Student: This site on a zinc-ribbon domain-containing protein mixes exposed hydrophobic side chains with charges of both signs. How does an antibody Fv cover the greasy parts while satisfying their polar neighbours?

The target is: MSYRPIISNVEEASNNEKDGLYEFIFYLADGTECRTFYNRYPEWKMTNITRLQKTPCPVCRKDFICRCMESFRDNLQQQVIDNEWLEKAIVK

The starting Fv is: VH: EVQLQQSGAELVRPGASVKLSCTASGFDITDYYMHWVKQRPEQGLEWIGRIYPGSGDTEYDPSFQGKATITADTSSNTAYLELSSLTSEDTAVYYCTRLNQDAAFSLDYWGQGTSVTVSS VL: DIQMTQSPASLSASVGETVTITCRASGNIGNYLAWYQQKQGKSPQLLVYNVAYLADGVPSRFSGSGSGTQYSLKINSLQPEDFGSYYCQHVDDDLALTFGGGTKLEVK

This is the structural model for those sequences.
């Protein structure tokens, strides 16, 4: 079976509003947490994603640093768009 | 507070070996990739290699294969760089540094450097 | 294997000037580019990561930009503490590193 991430919550971690640079923490339904990096202008674009080392990777099942979550940028970005996750995290 | 404390300066003869240490405080080295970087006098930075102490996984720049050996002792929170068959080309400052995935895999903390001088 | 070409190798400037340092990669490196500052006799320090993000404590007069194979570090209104050497750096999928050749920024 292929892994399919599901976002359960998003929190803003930092921002530089002037330059449109944002960081968020993505909480996934399986307990995986990711830090994501965004450019806001001209439109929201995820530029990077890293898994936080709180639980083993849901893909490679290892507990050390990996880049497996990068394969899911497009999927996660679509969920962000569909559910307005970044807008919700900023307003909070 | 995160710190990387490196061992003291070394004056060594050609053909000898030297083992440099880098002791971390404020974090557990098993959670990070630890990197070693060489800087010859008045020159730029050269990547030597890295270790993930949690697994022992290593990788080296091809030009340091056979020259450098990177190890770690997780119980003392210390990474090591061993340089063998020293020549004058090995005279340099050697830095240890931590790779942080939360900073997009950048090197967020550096040791103070260890000077190695190879002379007859 | 990605090579990083940094220019200029040296640069003279006065306090208050704006300078730009460039780094060119031999292939597309995406957003895995960082900049380091090294003052004379000191260790390098992280200045910019992920192309444009400033490390903690770095003043806003520093900015990074670029994409694909072309990247720049800009320093607006130079201060006396900004003189020193600057290095770009790429990290690959295996967490191997490649540094640019460096730029020495000297007071005119």
């Amino acid at each position: 079976m292929s892994y399919r991430p599901i976002i359960s919550n998003v929190e803003e971690a930092s921002n530089n509003e002037k330059d449109g640079l944002y960081e968020f923490i993505f909480y996934l339904a399986d307990g995986t947490e990711c830090r994501t990096f965004y450019n806001r202008y001209p439109e929201w674009k995820m530029t990077n994603i890293t898994r936080l080392q709180k639980t083993p990777c849901p893909v490679c099942r290892k507990d050390f640093i990996c880049r497996c979550m990068e394969s899911f940028r497009d999927n996660l970005q679509q969920q962000v768009i569909d559910n307005e996750w970044l807008e919700k995290a900023i307003v909070k | 507070e995160v710190q990387l404390q490196q061992s003291g300066a070394e004056l060594v003869r050609p053909g000898a070996s030297v083992k440099l240490s880098c002791t971390a405080s404020g974090f557990d080295i098993t959670d990070y990739y630890m990197h070693w970087v060489k800087q010859r006098p008045e020159q730029g930075l050269e990547w030597i290699g890295r270790i993930y102490p949690g697994s022992g996984d290593t990788e080296y720049d091809p030009s340091f294969q056979g020259k450098a050996t990177i190890t770690a002792d997780t119980s003392s929170n210390t990474a090591y760089l061993e340089l063998s068959s020293l020549t004058s080309e090995d005279t340099a400052v050697y830095y240890c540094t931590r790779l942080n995935q939360d900073a997009a895999f950048s090197l967020d903390y550096w040791g103070q450097g260890t000077s190695v001088t190879v002379s007859s | 294997d990605i090579q990083m070409t940094q220019s200029p190798a040296s640069l003279s400037a006065s306090v208050g000037e704006t300078v730009t340092i460039t780094c060119r990669a031999s292939g597309n490196i995406g957003n895995y580019l960082a900049w380091y500052q090294q003052k004379q006799g000191k260790s390098p320090q992280l200045l910019v990561y992920n192309v444009a993000y400033l490390a903690d404590g770095v003043p806003s007069r520093f900015s990074g930009s670029g994409s694909g194979t072309q990247y720049s570090l800009k320093i607006n209104s130079l201060q006396p503490e900004d003189f020193g050497s600057y290095y770009c750096q790429h990290v690959d999928d295996d967490l191997a590193l490649t540094f640019g050749g460096g730029t020495k920024l000297e007071v005119k």

Tutor: Every structure and binding outcome here is computed, and none is measured. HC and LC mark the antibody's heavy and light chains, and unmarked residues are the target's; numbering is sequential along each chain. Initially, the HC loops gather around I65, while the LC reaches L21, F37 and R67.

Student: What does HC Q101T with LC L95F do?

Tutor: Predicted affinity increases, and this variant becomes the parent. In CDR-H3, HC T101 gives up contacts with R51 and Q53 but keeps I65 and a backbone hydrogen bond to T50. In CDR-L3, LC F95 rests against I65, C66 and R67, where leucine only grazes I65. Fuller packing may help, though neither mutation is isolated.

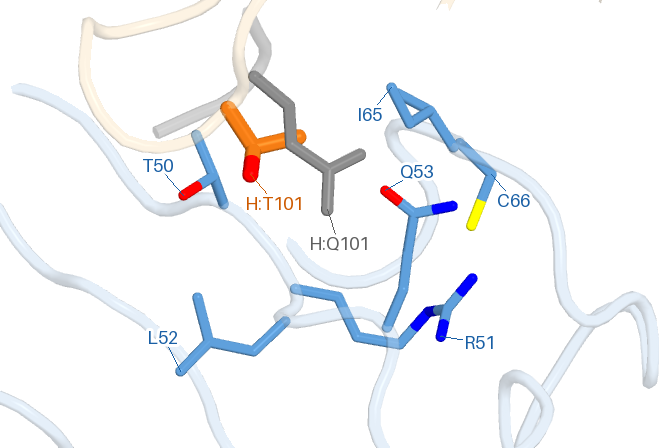
HC Q101T near T50 and I65, with the old side chain gray, the new orange and target residues blue. These views use one predicted model apiece and draw its polar contacts as dashes; the text counts only contacts that most of the models share.

Student: And LC Y32R/Y49F?

Tutor: Predicted binding is about the same, so the parent stays. LC R32 forms a salt bridge with E70 but approaches the positive R67, effects that may cancel. LC F49 keeps F37 while losing the hydrogen bond to E23.

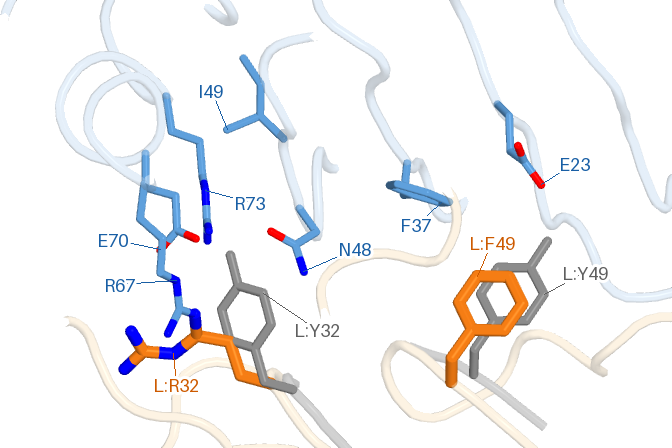
LC Y32R/Y49F with E23, F37, R67 and E70.

Student: What about LC Y49T/Y53L?

Tutor: It is predicted to bind far worse. In the parent, both rings touch F37, and LC Y53 also covers L21 and E23. Smaller side chains probably leave that strand surface uncovered, but there is no reliable pose to check.

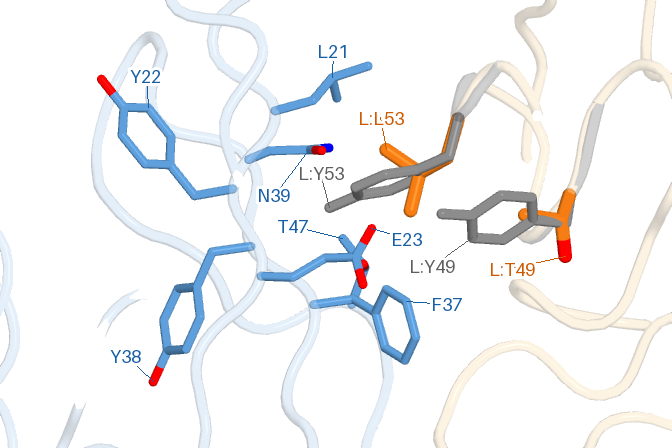
LC Y49T/Y53L laid onto the parent's pose, near L21, E23 and F37.

Student: HC Y33G with LC N50D?

Tutor: The modelled interaction gets weaker, and the pose is uncertain. Glycine removes a side chain lying against I65, while aspartate puts a charge where an amide hydrogen-bonds to T47 and N48. Either could be responsible.

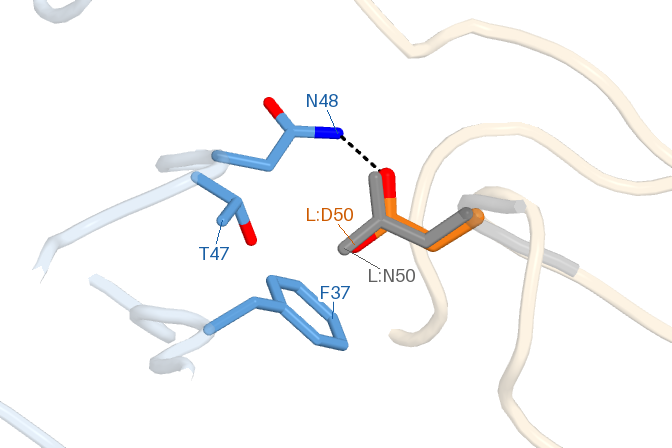
LC N50D beside F37, T47 and N48.

Student: How does HC T101F fare?

Tutor: Predicted affinity decreases sharply. Threonine sits against T50 and I65, where a rigid ring may not fit, although the model cannot place this variant with confidence.

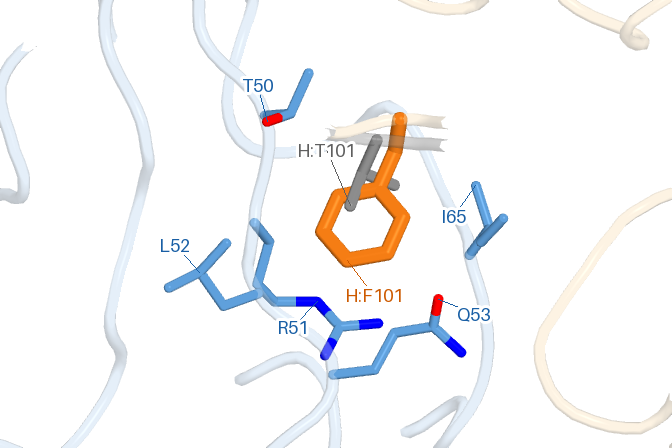
HC T101F among T50, Q53 and I65.

Student: And LC D93N?

Tutor: It is about level with the parent, which stays. A hydrogen bond to R67 replaces the salt bridge, suggesting this charge is dispensable.

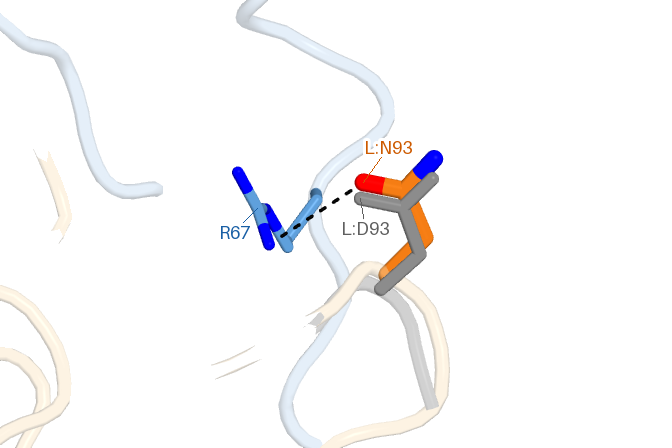
LC D93N beside R67.

Student: What of HC Y33V with LC Y49K?

Tutor: Predicted affinity hardly moves, and the pair is not kept. Valine in CDR-H1 still reaches I65. The framework lysine only brushes E23 and F37, which tyrosine contacts directly; shifting contacts elsewhere may compensate.

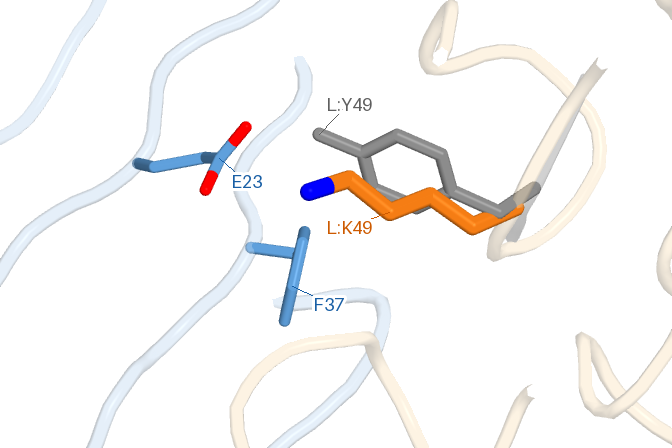
LC Y49K near E23 and F37.

Student: HC L99Y with LC N31M?

Tutor: This variant is less likely to bind, by the model. Both original residues are peripheral, HC L99 skimming I65 and LC N31 skimming T47 and N48. Without a dependable pose, the contacts leave the loss unexplained.

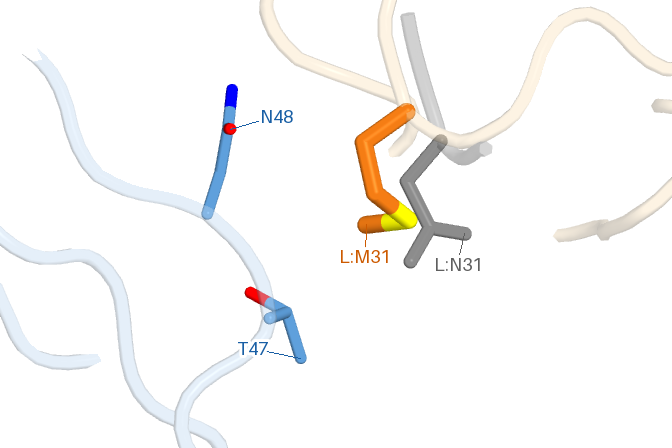
LC N31M near T47 and N48.

Student: What happens with HC Y33V/F105Y?

Tutor: It is predicted to bind far better and becomes the parent. HC Y105 keeps the ring's packing against T50, I65 and R67, and adds a hydrogen bond to the C66 backbone. HC V33 maintains contact with I65, while LC Y32 trades a hydrogen bond to N48 for one to R67. A hydroxyl anchoring an already seated ring is a plausible cause, but the valine may contribute too.

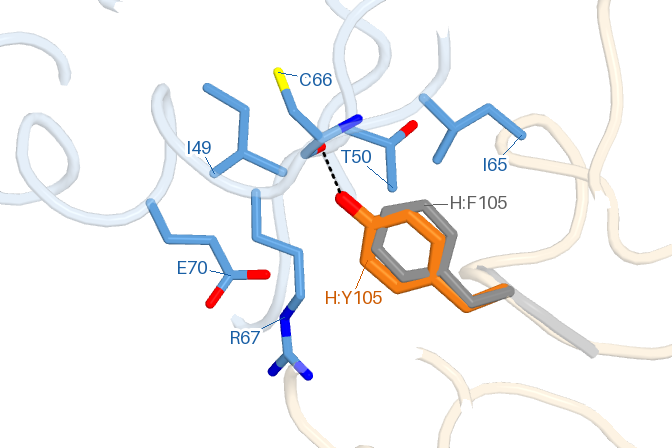
HC F105Y with T50, I65, C66 and R67.

Student: And LC Y53T/D93N?

Tutor: The modelled interaction gets much weaker, with no trustworthy pose. LC D93N alone is neutral in the earlier parent, so suspicion falls on losing the ring over L21, E23 and F37.

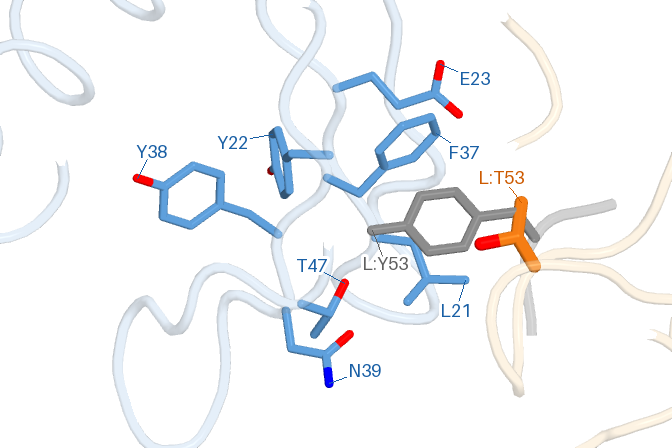
LC Y53T near L21, E23 and F37.

Student: What does HC A104F do?

Tutor: It is inferior by the score. Alanine touches F37, and phenylalanine also reaches N48 and T50. However, LC N31 loses T47 and LC Y32 loses its hydrogen bond to R67, so the bulk may displace CDR-L1.

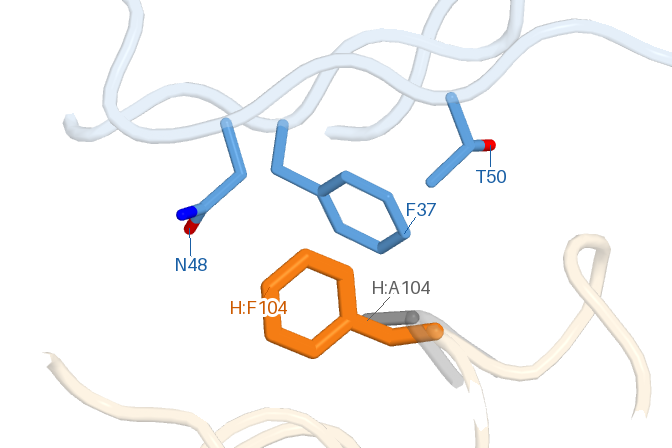
HC A104F with F37, N48 and T50.

Student: LC D93E?

Tutor: Predicted binding is essentially unchanged, and aspartate stays. The longer glutamate scarcely meets R67, again suggesting that this salt bridge adds little.

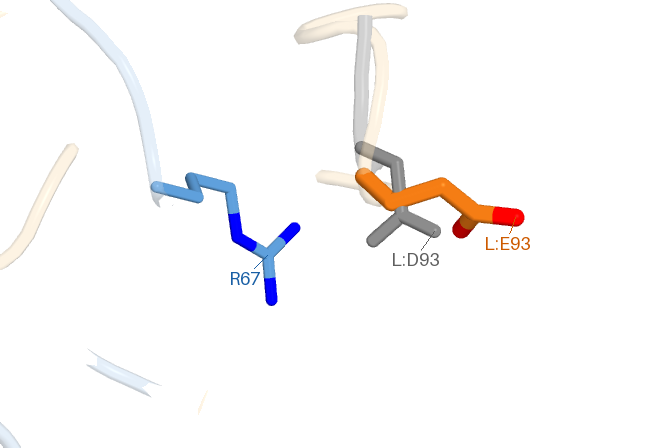
LC D93E beside R67.

Student: How about LC Y53F?

Tutor: The modelled interaction gets stronger, making this the parent. The CDR-L2 ring still covers L21, E23 and F37, but loses its hydrogen bonds to the Y22 and Y38 backbone. Contacts alone don't explain the gain; perhaps those bonds fail to repay the cost of stripping water from the hydroxyl.

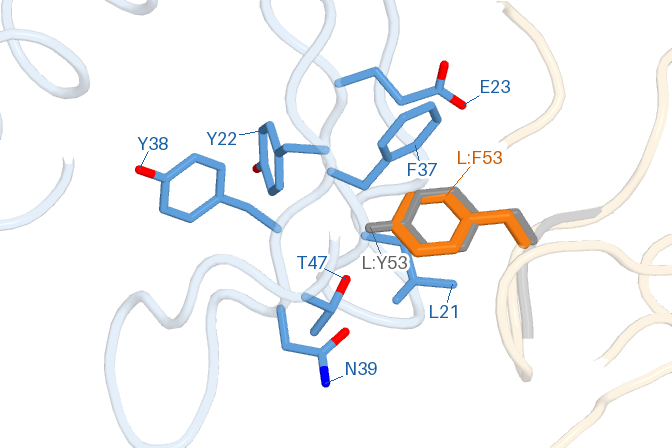
LC Y53F with L21, Y22, E23, F37 and Y38.

Student: And LC A52F/F53W?

Tutor: Predicted affinity decreases. LC F52 adds contact with N39 and LC W53 with Y22, yet HC Y105 loses I65 and LC N31 loses T47. The larger pair may shift the whole Fv.

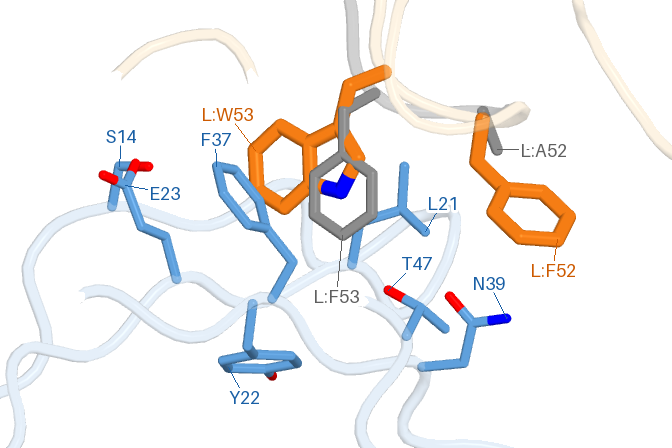
LC A52F/F53W near L21, Y22, F37 and N39.

Student: What about HC D102S with LC D93S?

Tutor: That variant is predicted to bind worse. The serines give up salt bridges to R35 and R67, respectively. Since LC 93 tolerates other replacements, the R35 bridge seems the costlier loss, though neither serine is tested alone.

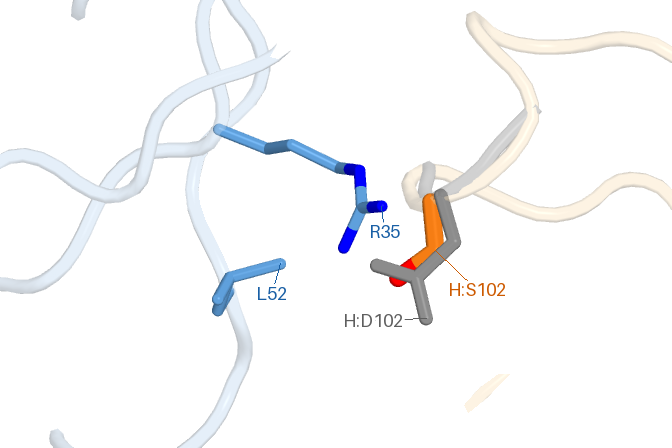
HC D102S near R35 and L52.

Student: Which design comes out best overall?

Tutor: The one carrying HC Y33V/Q101T/F105Y and LC Y53F/L95F. It has a confidently modelled interface and is predicted to bind far better than the start.

Its sequence is: VH: EVQLQQSGAELVRPGASVKLSCTASGFDITDYVMHWVKQRPEQGLEWIGRIYPGSGDTEYDPSFQGKATITADTSSNTAYLELSSLTSEDTAVYYCTRLNTDAAYSLDYWGQGTSVTVSS VL: DIQMTQSPASLSASVGETVTITCRASGNIGNYLAWYQQKQGKSPQLLVYNVAFLADGVPSRFSGSGSGTQYSLKINSLQPEDFGSYYCQHVDDDFALTFGGGTKLEVK

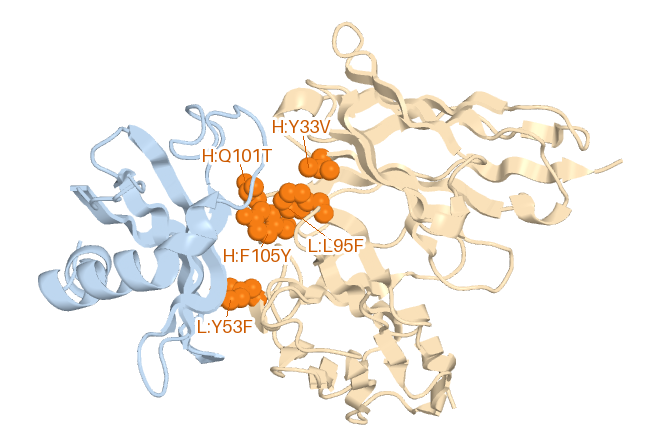
The final complex, with the target pale blue, the binder pale orange and mutated side chains as orange spheres.

Student: So what does this target want from a binder?

Tutor: The predictions favor well-fitted rings on two patches. Around I65 and R67, they favor LC F95 and HC Y105, whose hydroxyl reaches the target backbone, alongside compact HC V33 and HC T101; these arrive in pairs, so individual credit is uncertain. Over L21 and F37, they favor a ring at LC 53, with phenylalanine ahead of tyrosine.

Polar partners complete the interface: HC D102 for R35, LC N31 and LC N50 for T47, and LC Y32 for R67 and E70. LC 49 and LC 93 tolerate some change. The predictions argue against shrinking LC 53, putting rings at HC 101 or HC 104, enlarging LC 52 and LC 53 together, or dropping both salt bridges. Extra contacts seem to be a poor trade when they cost established ones elsewhere.